Our target is the NusA N-terminal domain-containing transcription factor from Actinomycetes: MNIDLAALRALEREREIPFDTILAAIETALLTAYRHTEGAEAHARVEIDRKTGAALVYAQELDSDGTVVREWDDTPTTSAASPR

We start from this antibody Fv: VH: QVQLVQSGAEVKKPGASVKVSCKASGYTSSIYFMNWMRQAPGQGLEWMGWISTNKGRTTYADKFQGRVTFTLDTSISTAYMELSRLRSDDTAVYYCAREHLEILFSIAYWGQGTLVTVSS VL: DVVMTQSPLSLPVTLGQPASISCRSSQSLYLVPDLTLLHWYLQKPGQSPQLLIYLNFFRASGVPDRFSGSGSGTDFTLKISRVEAEDVGVYYCMQNLHLPFTFGQGTKLEIK

Structure prediction before any mutation:
Amino acid sequence: MNIDLAALRALEREREIPFDTILAAIETALLTAYRHTEGAEAHARVEIDRKTGAALVYAQELDSDGTVVREWDDTPTTSAASPR
Amino acid sequence: QVQLVQSGAEVKKPGASVKVSCKASGYTSSIYFMNWMRQAPGQGLEWMGWISTNKGRTTYADKFQGRVTFTLDTSISTAYMELSRLRSDDTAVYYCAREHLEILFSIAYWGQGTLVTVSS
Amino acid sequence: DVVMTQSPLSLPVTLGQPASISCRSSQSLYLVPDLTLLHWYLQKPGQSPQLLIYLNFFRASGVPDRFSGSGSGTDFTLKISRVEAEDVGVYYCMQNLHLPFTFGQGTKLEIK
């Protein structure tokens, strides 16, 4: 999945909101959408490359202390915003 | 909790001007856009434009360009909309509204509305 | 300007029955894939509009889960699984991706 960073830079100028703030809001929305997909893991993170716009969802396994012990790419192959 | 409280209803003659105030309170950020909308009786909602609370930069919808002015008084957290050369079809409820940053700029906080009646 | 077209414009429903409102935009409302700047508002009689659904899918705080949004790109639907008396009012779709921001014409929901 690839985010159009140029569009977000235009939005930054138009809305007077820092670029990193826009990206954080997008990461939160994508994580919320992932959690509505079939088979979504309870723990995950979204990573958006600030240079390329590449967006990936990493599912996480935690130990009893809450430390991440394993991660894997669980980026949905269809739209992550579709509810189940 | 953000609250937007607008000035009271106004009755105006054609050709006059009206200035509606919108006082904001209870917000956690000083940087946002104050939006202005209107709704004629029995009609839908229409966006009039916005003003940046950070830089005072304004954008007016083309329909209102030249007749509307948005201003701020940051010392009292108040935004103003002034509409000049009023016509009978400017009769409407005027709303101020502001976006919620954490839900990607969705306009979530609305004033109670100000009825402006333009009649001869 | 992005034209937002709602249907129906008048929606009489029986209490407890489902309701569905369509909204179509003249341009895509995707900011990026999976993020759609399409929102739904309810204006109850005599009140200001209140946000129901933001980004097409997410319920605003305090909105019951009988409300849901769906659709993609230019075709959107608001659904109410079981209509209650408090749901009476006018529903608007709204886009805030393209300036000027624009609303649908509204759908008046009434209990018959």
């Amino acid at each position: 999945m690839n985010i159009d960073l140029a569009a977000l830079r235009a939005l930054e100028r138009e809305r007077e909101i820092p670029f990193d703030t826009i990206l954080a809001a997008i990461e939160t929305a994508l994580l919320t959408a992932y959690r509505h997909t079939e088979g979504a893991e309870a723990h995950a993170r979204v990573e958006i490359d600030r240079k390329t716009g590449a967006a990936l969802v990493y599912a996480q396994e935690l130990d009893s202390d809450g430390t991440v012990v394993r991660e894997w790419d669980d980026t949905p192959t269809t739209s992550a915003a579709s509810p189940r | 909790q953000v609250q937007l409280v607008q000035s009271g209803a106004e009755v105006k003659k054609p050709g006059a001007s009206v200035k509606v105030s919108c006082k904001a309170s209870g917000y956690t950020s000083s940087i946002y856009f104050m939006n202005w909308m209107r709704q004629a009786p029995g009609q839908g909602l229409e966006w009039m434009g916005w003003i940046s609370t950070n830089k005072g930069r304004t954008t007016y919808a083309d329909k209102f360009q030249g007749r509307v002015t948005f201003t701020l008084d940051t010392s009292i957290s108040t935004a103003y909309m002034e509409l000049s050369r009023l016509r009978s079809d400017d009769t409407a409820v005027y709303y101020c509204a502001r976006e919620h940053l954490e839900i990607l700029f969705s306009i979530a906080y609305w004033g109670q509305g100000t009825l402006v009646t333009v009649s001869s | 300007d992005v034209v937002m077209t709602q249907s129906p414009l008048s929606l009489p429903v029986t209490l407890g029955q489902p309701a569905s409102i369509s909204c179509r935009s003249s341009q895509s409302l995707y900011l990026v894939p999976d993020l759609t700047l399409l929102h739904w508002y309810l204006q109850k009689p005599g009140q200001s509009p209140q946000l129901l659904i933001y980004l097409n899918f997410f319920r605003a705080s305090g909105v019951p889960d009988r409300f849901s949004g769906s659709g993609s790109g230019t075709d959107f639907t608001l659904k109410i699984s079981r209509v209650e008396a408090e749901d009476v009012g006018v529903y608007y779709c709204m886009q805030n991706l393209h300036l000027p921001f624009t609303f649908g014409q509204g759908t008046k929901l009434e209990i018959k």

The structures and effects that follow are model predictions, and none has been tested in the laboratory.

The first change is LC Phe57→Arg, in CDR-L2, with the light chain (LC) and heavy chain (HC) each numbered sequentially. Predicted binding is about the same. Neither antibody can be placed reliably on the target, so we have no contacts to compare, and the starting design remains the parent.

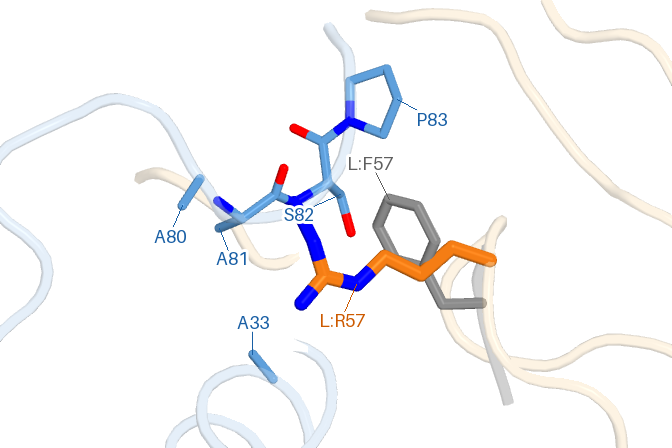
LC Phe57→Arg with target Ala33 and Ala80 to Pro83, showing the old side chain in gray, the new in orange and target residues in blue. In every panel, a dashed line is a polar contact in that particular model; the text goes by what most predictions agree on, which may be fewer bonds.

Next comes LC Leu97→Arg, in CDR-L3. The calculation is indifferent to it. Replacing this hydrophobic side chain with a charged one still gives no dependable binding geometry, so we keep the leucine.

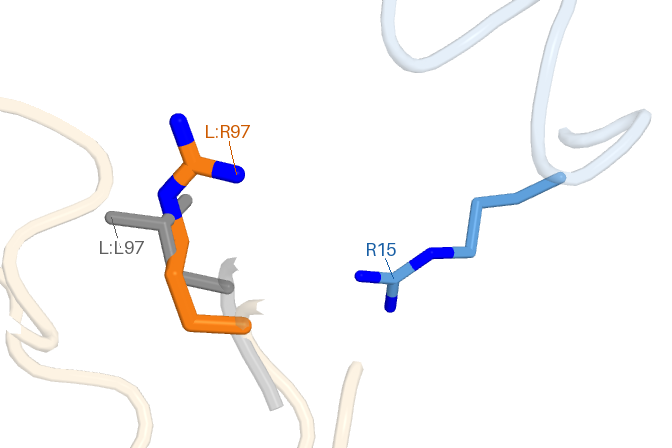
LC Leu97→Arg with target Arg15.

Now take HC Phe33→Tyr + HC Trp50→Arg + HC Leu104→Asn, one change in each heavy-chain CDR. This design is a poorer predicted binder. All three positions become more polar, which may remove useful packing surface, but both complexes are too uncertain to tell.

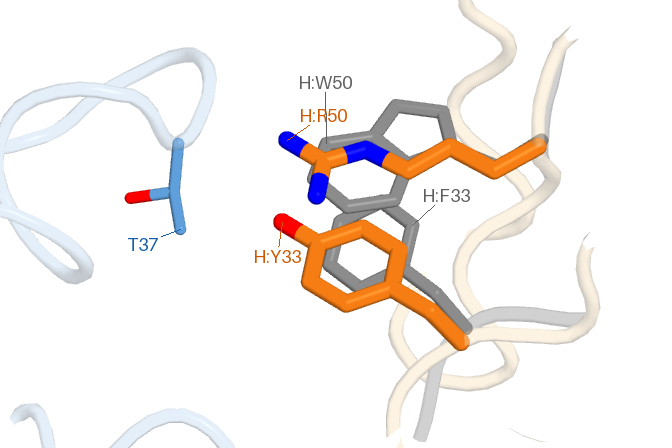
HC Phe33→Tyr + HC Trp50→Arg with target Thr37, the parent overlaid on the new pose.

HC Lys55→Thr, in CDR-H2, is predicted to boost binding. We now have a credible complex, in which the threonine rests against target Glu16 and hydrogen-bonds to it. A short hydroxyl-bearing side chain may fit there better than a long, flexible lysine, despite the lysine's complementary charge. This design becomes the parent.

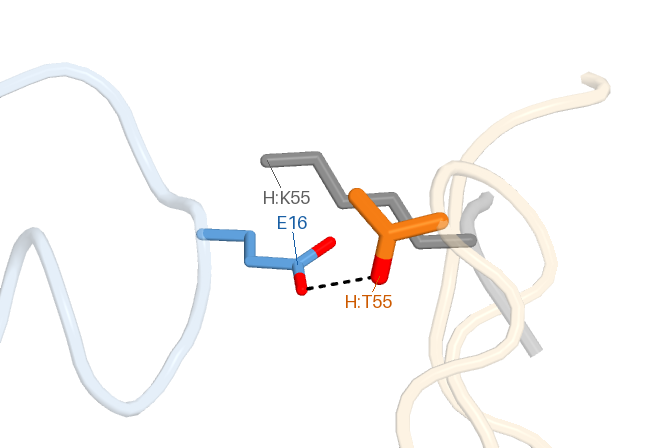
HC Lys55→Thr with target Glu16.

Moving to CDR-L1, we have LC Val32→Ile + LC Pro33→Gly + LC Leu35→Ile. The calculation strongly disfavors it. In the parent, the valine touches target Ile3 and Ile26, the proline grazes Met1, and the leucine lies on helical Ile26 and Ala29. The altered antibody no longer docks convincingly, and we cannot assign that to any one change.

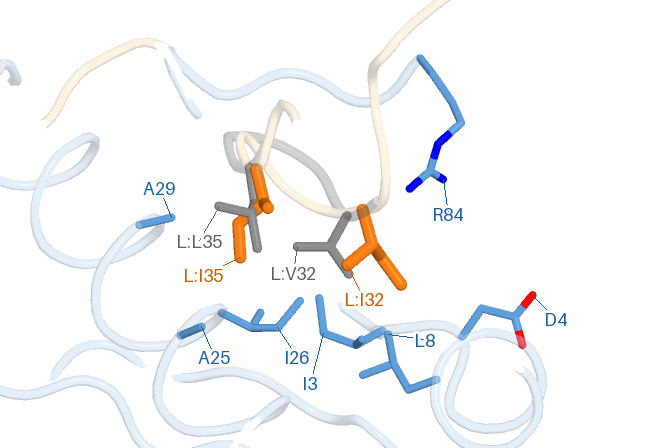
LC Val32→Ile + LC Leu35→Ile with target Ile3, Leu8, Ile26 and Ala29.

HC Arg57→Lys + LC Pro33→Gly + LC Leu35→Ile gives a better predicted binder. In CDR-H2, lysine keeps the salt bridge to target Glu16 but loses arginine's hydrogen bonding to the backbone of Arg13 and Glu14. The glycine brushes target Ile3 and Leu30, and the isoleucine adds Leu30 to the contacts with Ile26 and Ala29.

The antibody also shifts. HC Phe33 moves from target Glu16 to Ile17, HC Leu104 reaches target Ile26, and HC Ser52 and Thr55 lose their hydrogen bonds to target Glu16. Better hydrophobic packing may outweigh the lost polar contacts. All three changes go into the new parent.

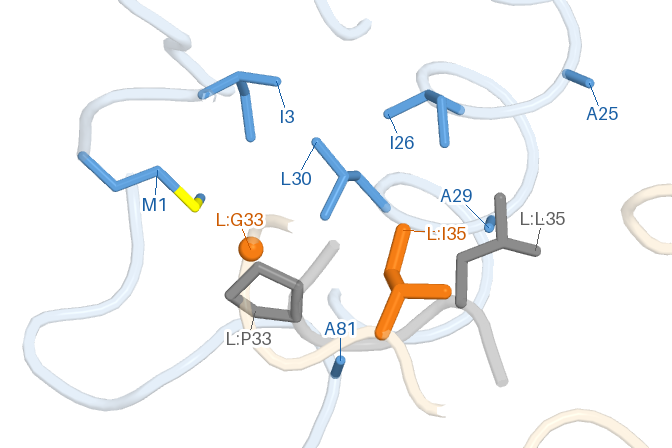
LC Pro33→Gly + LC Leu35→Ile with target Met1, Ile3, Ile26, Ala29 and Leu30.

With LC Phe58→Thr, in CDR-L2, predicted binding is essentially unchanged. The ring spans Thr32, Ala33 and His36 on a target helix, whereas threonine reaches only Thr32. Those extra contacts apparently contribute little. The parent keeps its phenylalanine.

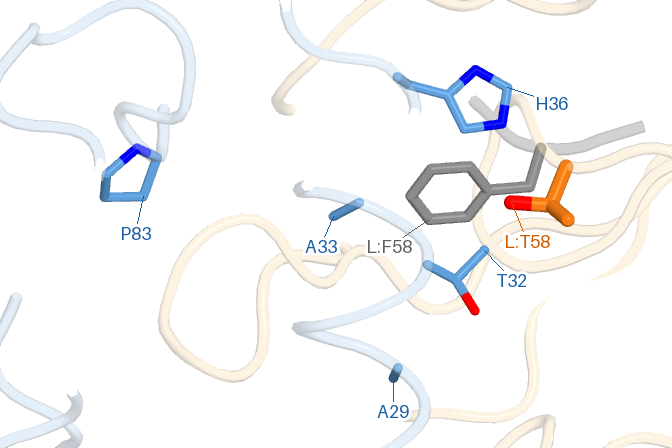
LC Phe58→Thr with target Thr32, Ala33 and His36.

HC Leu101→Ile + LC Phe58→Leu + LC Leu99→Ser is predicted to diminish binding. HC Ile101 trades glancing contact with target Thr21 and Ala25 for packing against Ile17. LC Leu58 loses target Ala33, which LC Phe57 picks up, and LC Ser99 gives up the leucine's contact with target Glu14. That loss may matter, since even new packing by HC Phe105 against target Leu11 and Arg15 does not rescue the design.

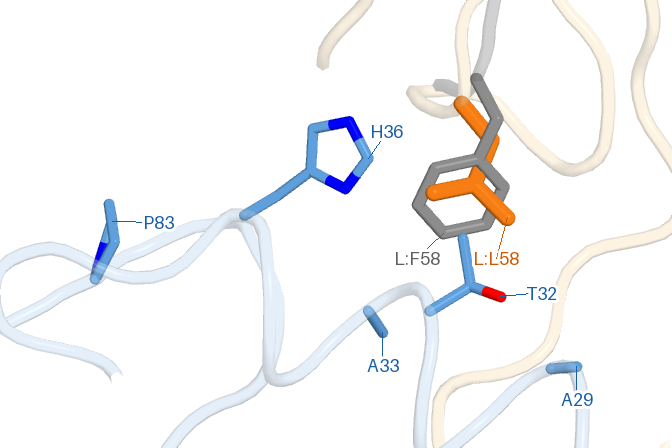
LC Phe58→Leu with target Thr32, Ala33 and His36.

Consider HC Thr53→Ser + LC Val32→Ile + LC Phe58→Leu. It is a much poorer predicted binder, with no trustworthy placement on the target. In the parent, HC Thr53 makes no lasting contact, while LC Val32 nestles among target Ile3, Asp4, Leu8 and Ile26. Disturbing that mostly hydrophobic patch is one possible cause.

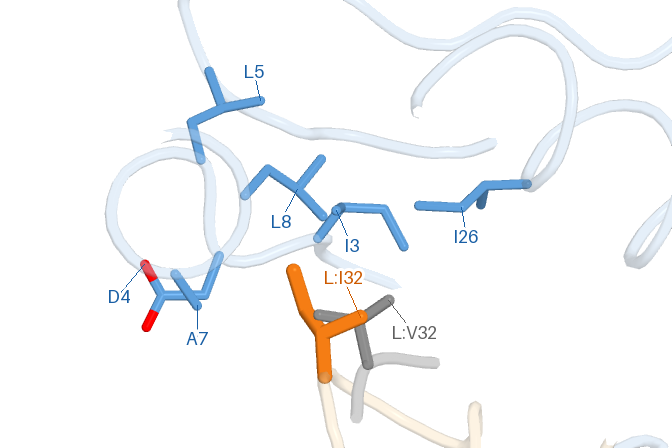
LC Val32→Ile with target Ile3, Asp4, Leu8 and Ile26.

What about LC Val32→Ile alone? It is predicted to diminish binding sharply. Isoleucine retains target Ile3, Leu8 and Ile26 but loses Asp4. Elsewhere, LC Ile35 leaves target Ala29 and HC Glu102 meets target Thr28. One extra methylene group is enough, perhaps because the loop, as it sits in this parent, has no room to spare.

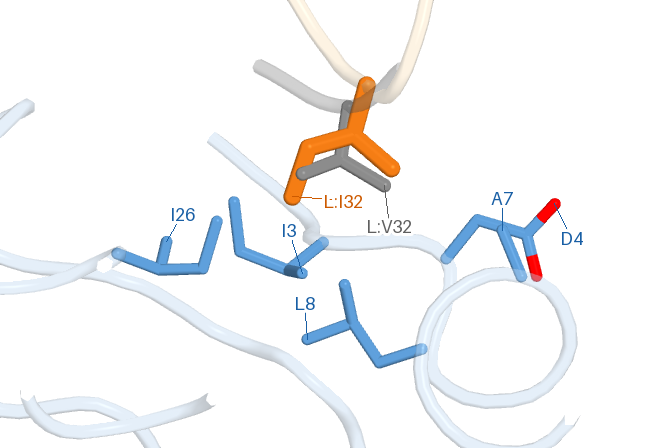
LC Val32→Ile with target Ile3, Asp4, Ala7, Leu8 and Ile26.

LC Val32→Ile + LC Asp34→Pro + LC Phe58→Leu is disfavored by the calculation, though less severely. The isoleucine touches only target Ile3 and Ile26, and neighboring LC Leu31 loses target Leu8. Proline exchanges aspartate's hydrogen bond to target Ser79 for nonpolar contact with Leu30, which may soften the penalty. Target Ala33 again passes from LC position 58 to LC Phe57.

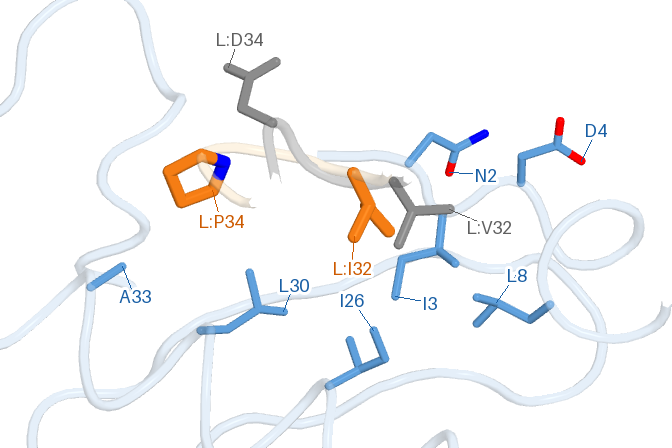
LC Val32→Ile + LC Asp34→Pro with target Ile3, Ile26 and Leu30.

For HC Asn54→Tyr + LC Val32→Ile + LC Phe58→Leu, predicted binding falls steeply. The tyrosine reaches target Pro18, where asparagine had no stable partner, and HC Thr55 regains its hydrogen bond to target Glu16. But LC Ile32 loses target Asp4 and Leu8, LC Leu31 also leaves Leu8, and LC Leu58 loses target Ala33. The heavy-chain gains seem unable to offset a poorly seated CDR-L1.

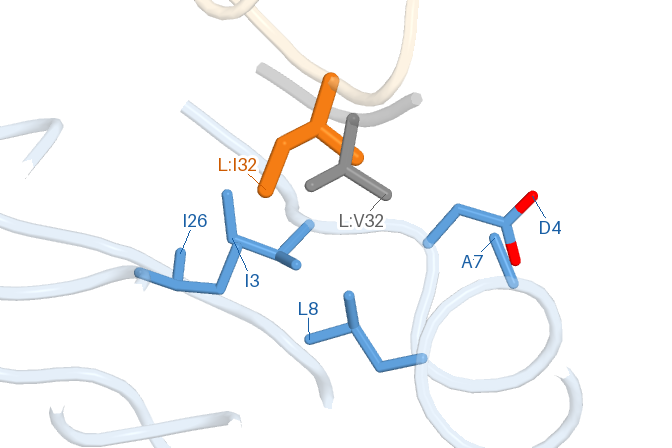
LC Val32→Ile with target Ile3, Asp4, Leu8 and Ile26.

Then we have LC Asp34→Tyr + LC Ile35→Leu + LC Phe101→Trp, which the calculation heavily disfavors. In the parent, the aspartate bonds to target Ser79, the isoleucine covers Ile26, Ala29 and Leu30, and the phenylalanine leans on Arg15. The larger rings might crowd the interface, but the new complex is too uncertain to show it.

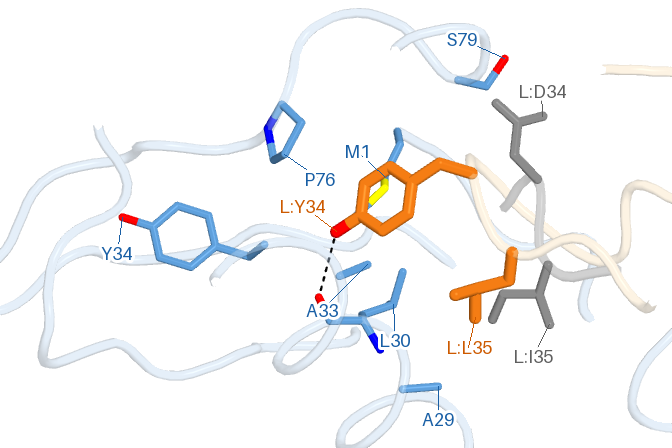
LC Asp34→Tyr + LC Ile35→Leu with target Ala29, Leu30 and Ser79.

LC Val32→Ile + LC Asp34→Pro + LC Leu37→Phe is predicted to boost binding. The antibody repositions, with LC Ile32 now against target Met1, Asn2, Ile3 and Leu30, and LC Pro34 skimming Ala33. LC Phe37 reaches target Leu11, where leucine made no consistent contact. HC Glu99 gains a salt bridge to target Arg15, HC Trp50 meets target Glu14, and HC Leu101 meets target Ala25. In exchange, LC Leu31 releases target Leu8, and LC Ile35 releases target Ile26 and Ala29.

The earlier design with this isoleucine and proline had LC Leu37 and Leu58, where this one has two phenylalanines. LC Phe37 may support an orientation that accommodates the isoleucine, but it is never tested alone. This design becomes the parent.

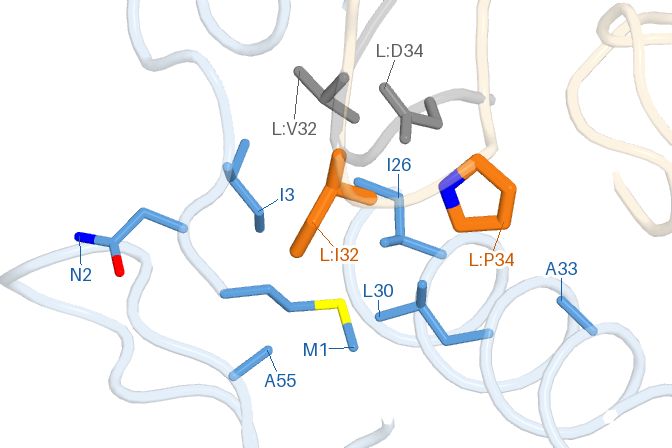
LC Val32→Ile + LC Asp34→Pro with target Met1, Asn2, Ile3, Leu30 and Ala33.

HC Phe33→Val + HC Phe105→Gln + LC Asn96→Glu makes a far poorer predicted binder, with no reliable docking. Both parent rings lie against target Arg15 and Ile17, HC Phe105 also covers target Leu11, and LC Asn96 makes a backbone hydrogen bond to target Arg15. Together, the changes probably dismantle the surface around that arginine.

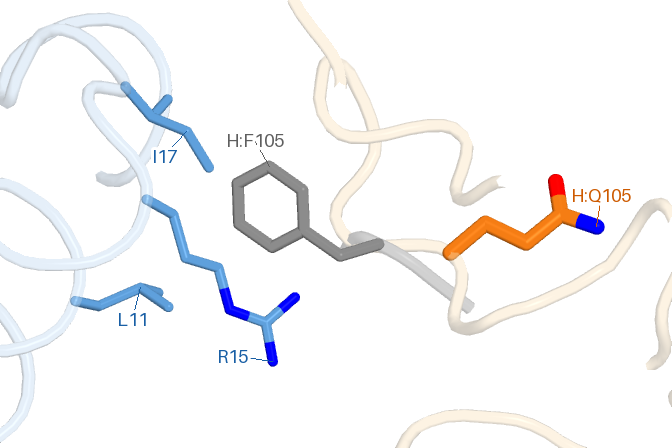
HC Phe105→Gln with target Leu11, Arg15 and Ile17.

The best design overall therefore carries HC Lys55→Thr + HC Arg57→Lys + LC Val32→Ile + LC Pro33→Gly + LC Asp34→Pro + LC Leu35→Ile + LC Leu37→Phe. It is a far better predicted binder than the start, with an interface modelled at moderate confidence.

Here is its sequence: VH: QVQLVQSGAEVKKPGASVKVSCKASGYTSSIYFMNWMRQAPGQGLEWMGWISTNTGKTTYADKFQGRVTFTLDTSISTAYMELSRLRSDDTAVYYCAREHLEILFSIAYWGQGTLVTVSS VL: DVVMTQSPLSLPVTLGQPASISCRSSQSLYLIGPITFLHWYLQKPGQSPQLLIYLNFFRASGVPDRFSGSGSGTDFTLKISRVEAEDVGVYYCMQNLHLPFTFGQGTKLEIK

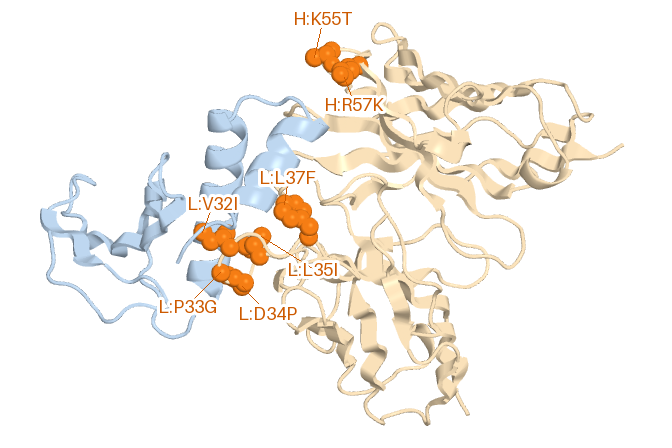
The final complex, with the target pale blue, the antibody pale orange and side chains that differ from the start as orange spheres.

So what does this target want? The predictions favor aromatic cover for target Leu11, Glu14, Arg15 and Ile17, supplied by HC Phe33, Trp50 and Phe105 and LC Phe37. They favor complementary charges alongside, HC Glu99 for target Arg15 and HC Lys57 for target Glu16, and threonine over lysine at HC position 55. Aliphatic side chains at HC positions 101 and 104 and LC positions 31 and 32 cover the target's N-terminus and its helical face from Thr21 to Leu30. Farther along that face, the ring at LC position 58 looks dispensable.

The predictions disfavor combinations that shrink the heavy chain's hydrophobic contact residues or make them polar. They also disfavor enlarging LC Val32 on its own: isoleucine is favored there only in the company of both LC Pro34 and Phe37, so that loop is best judged as a unit.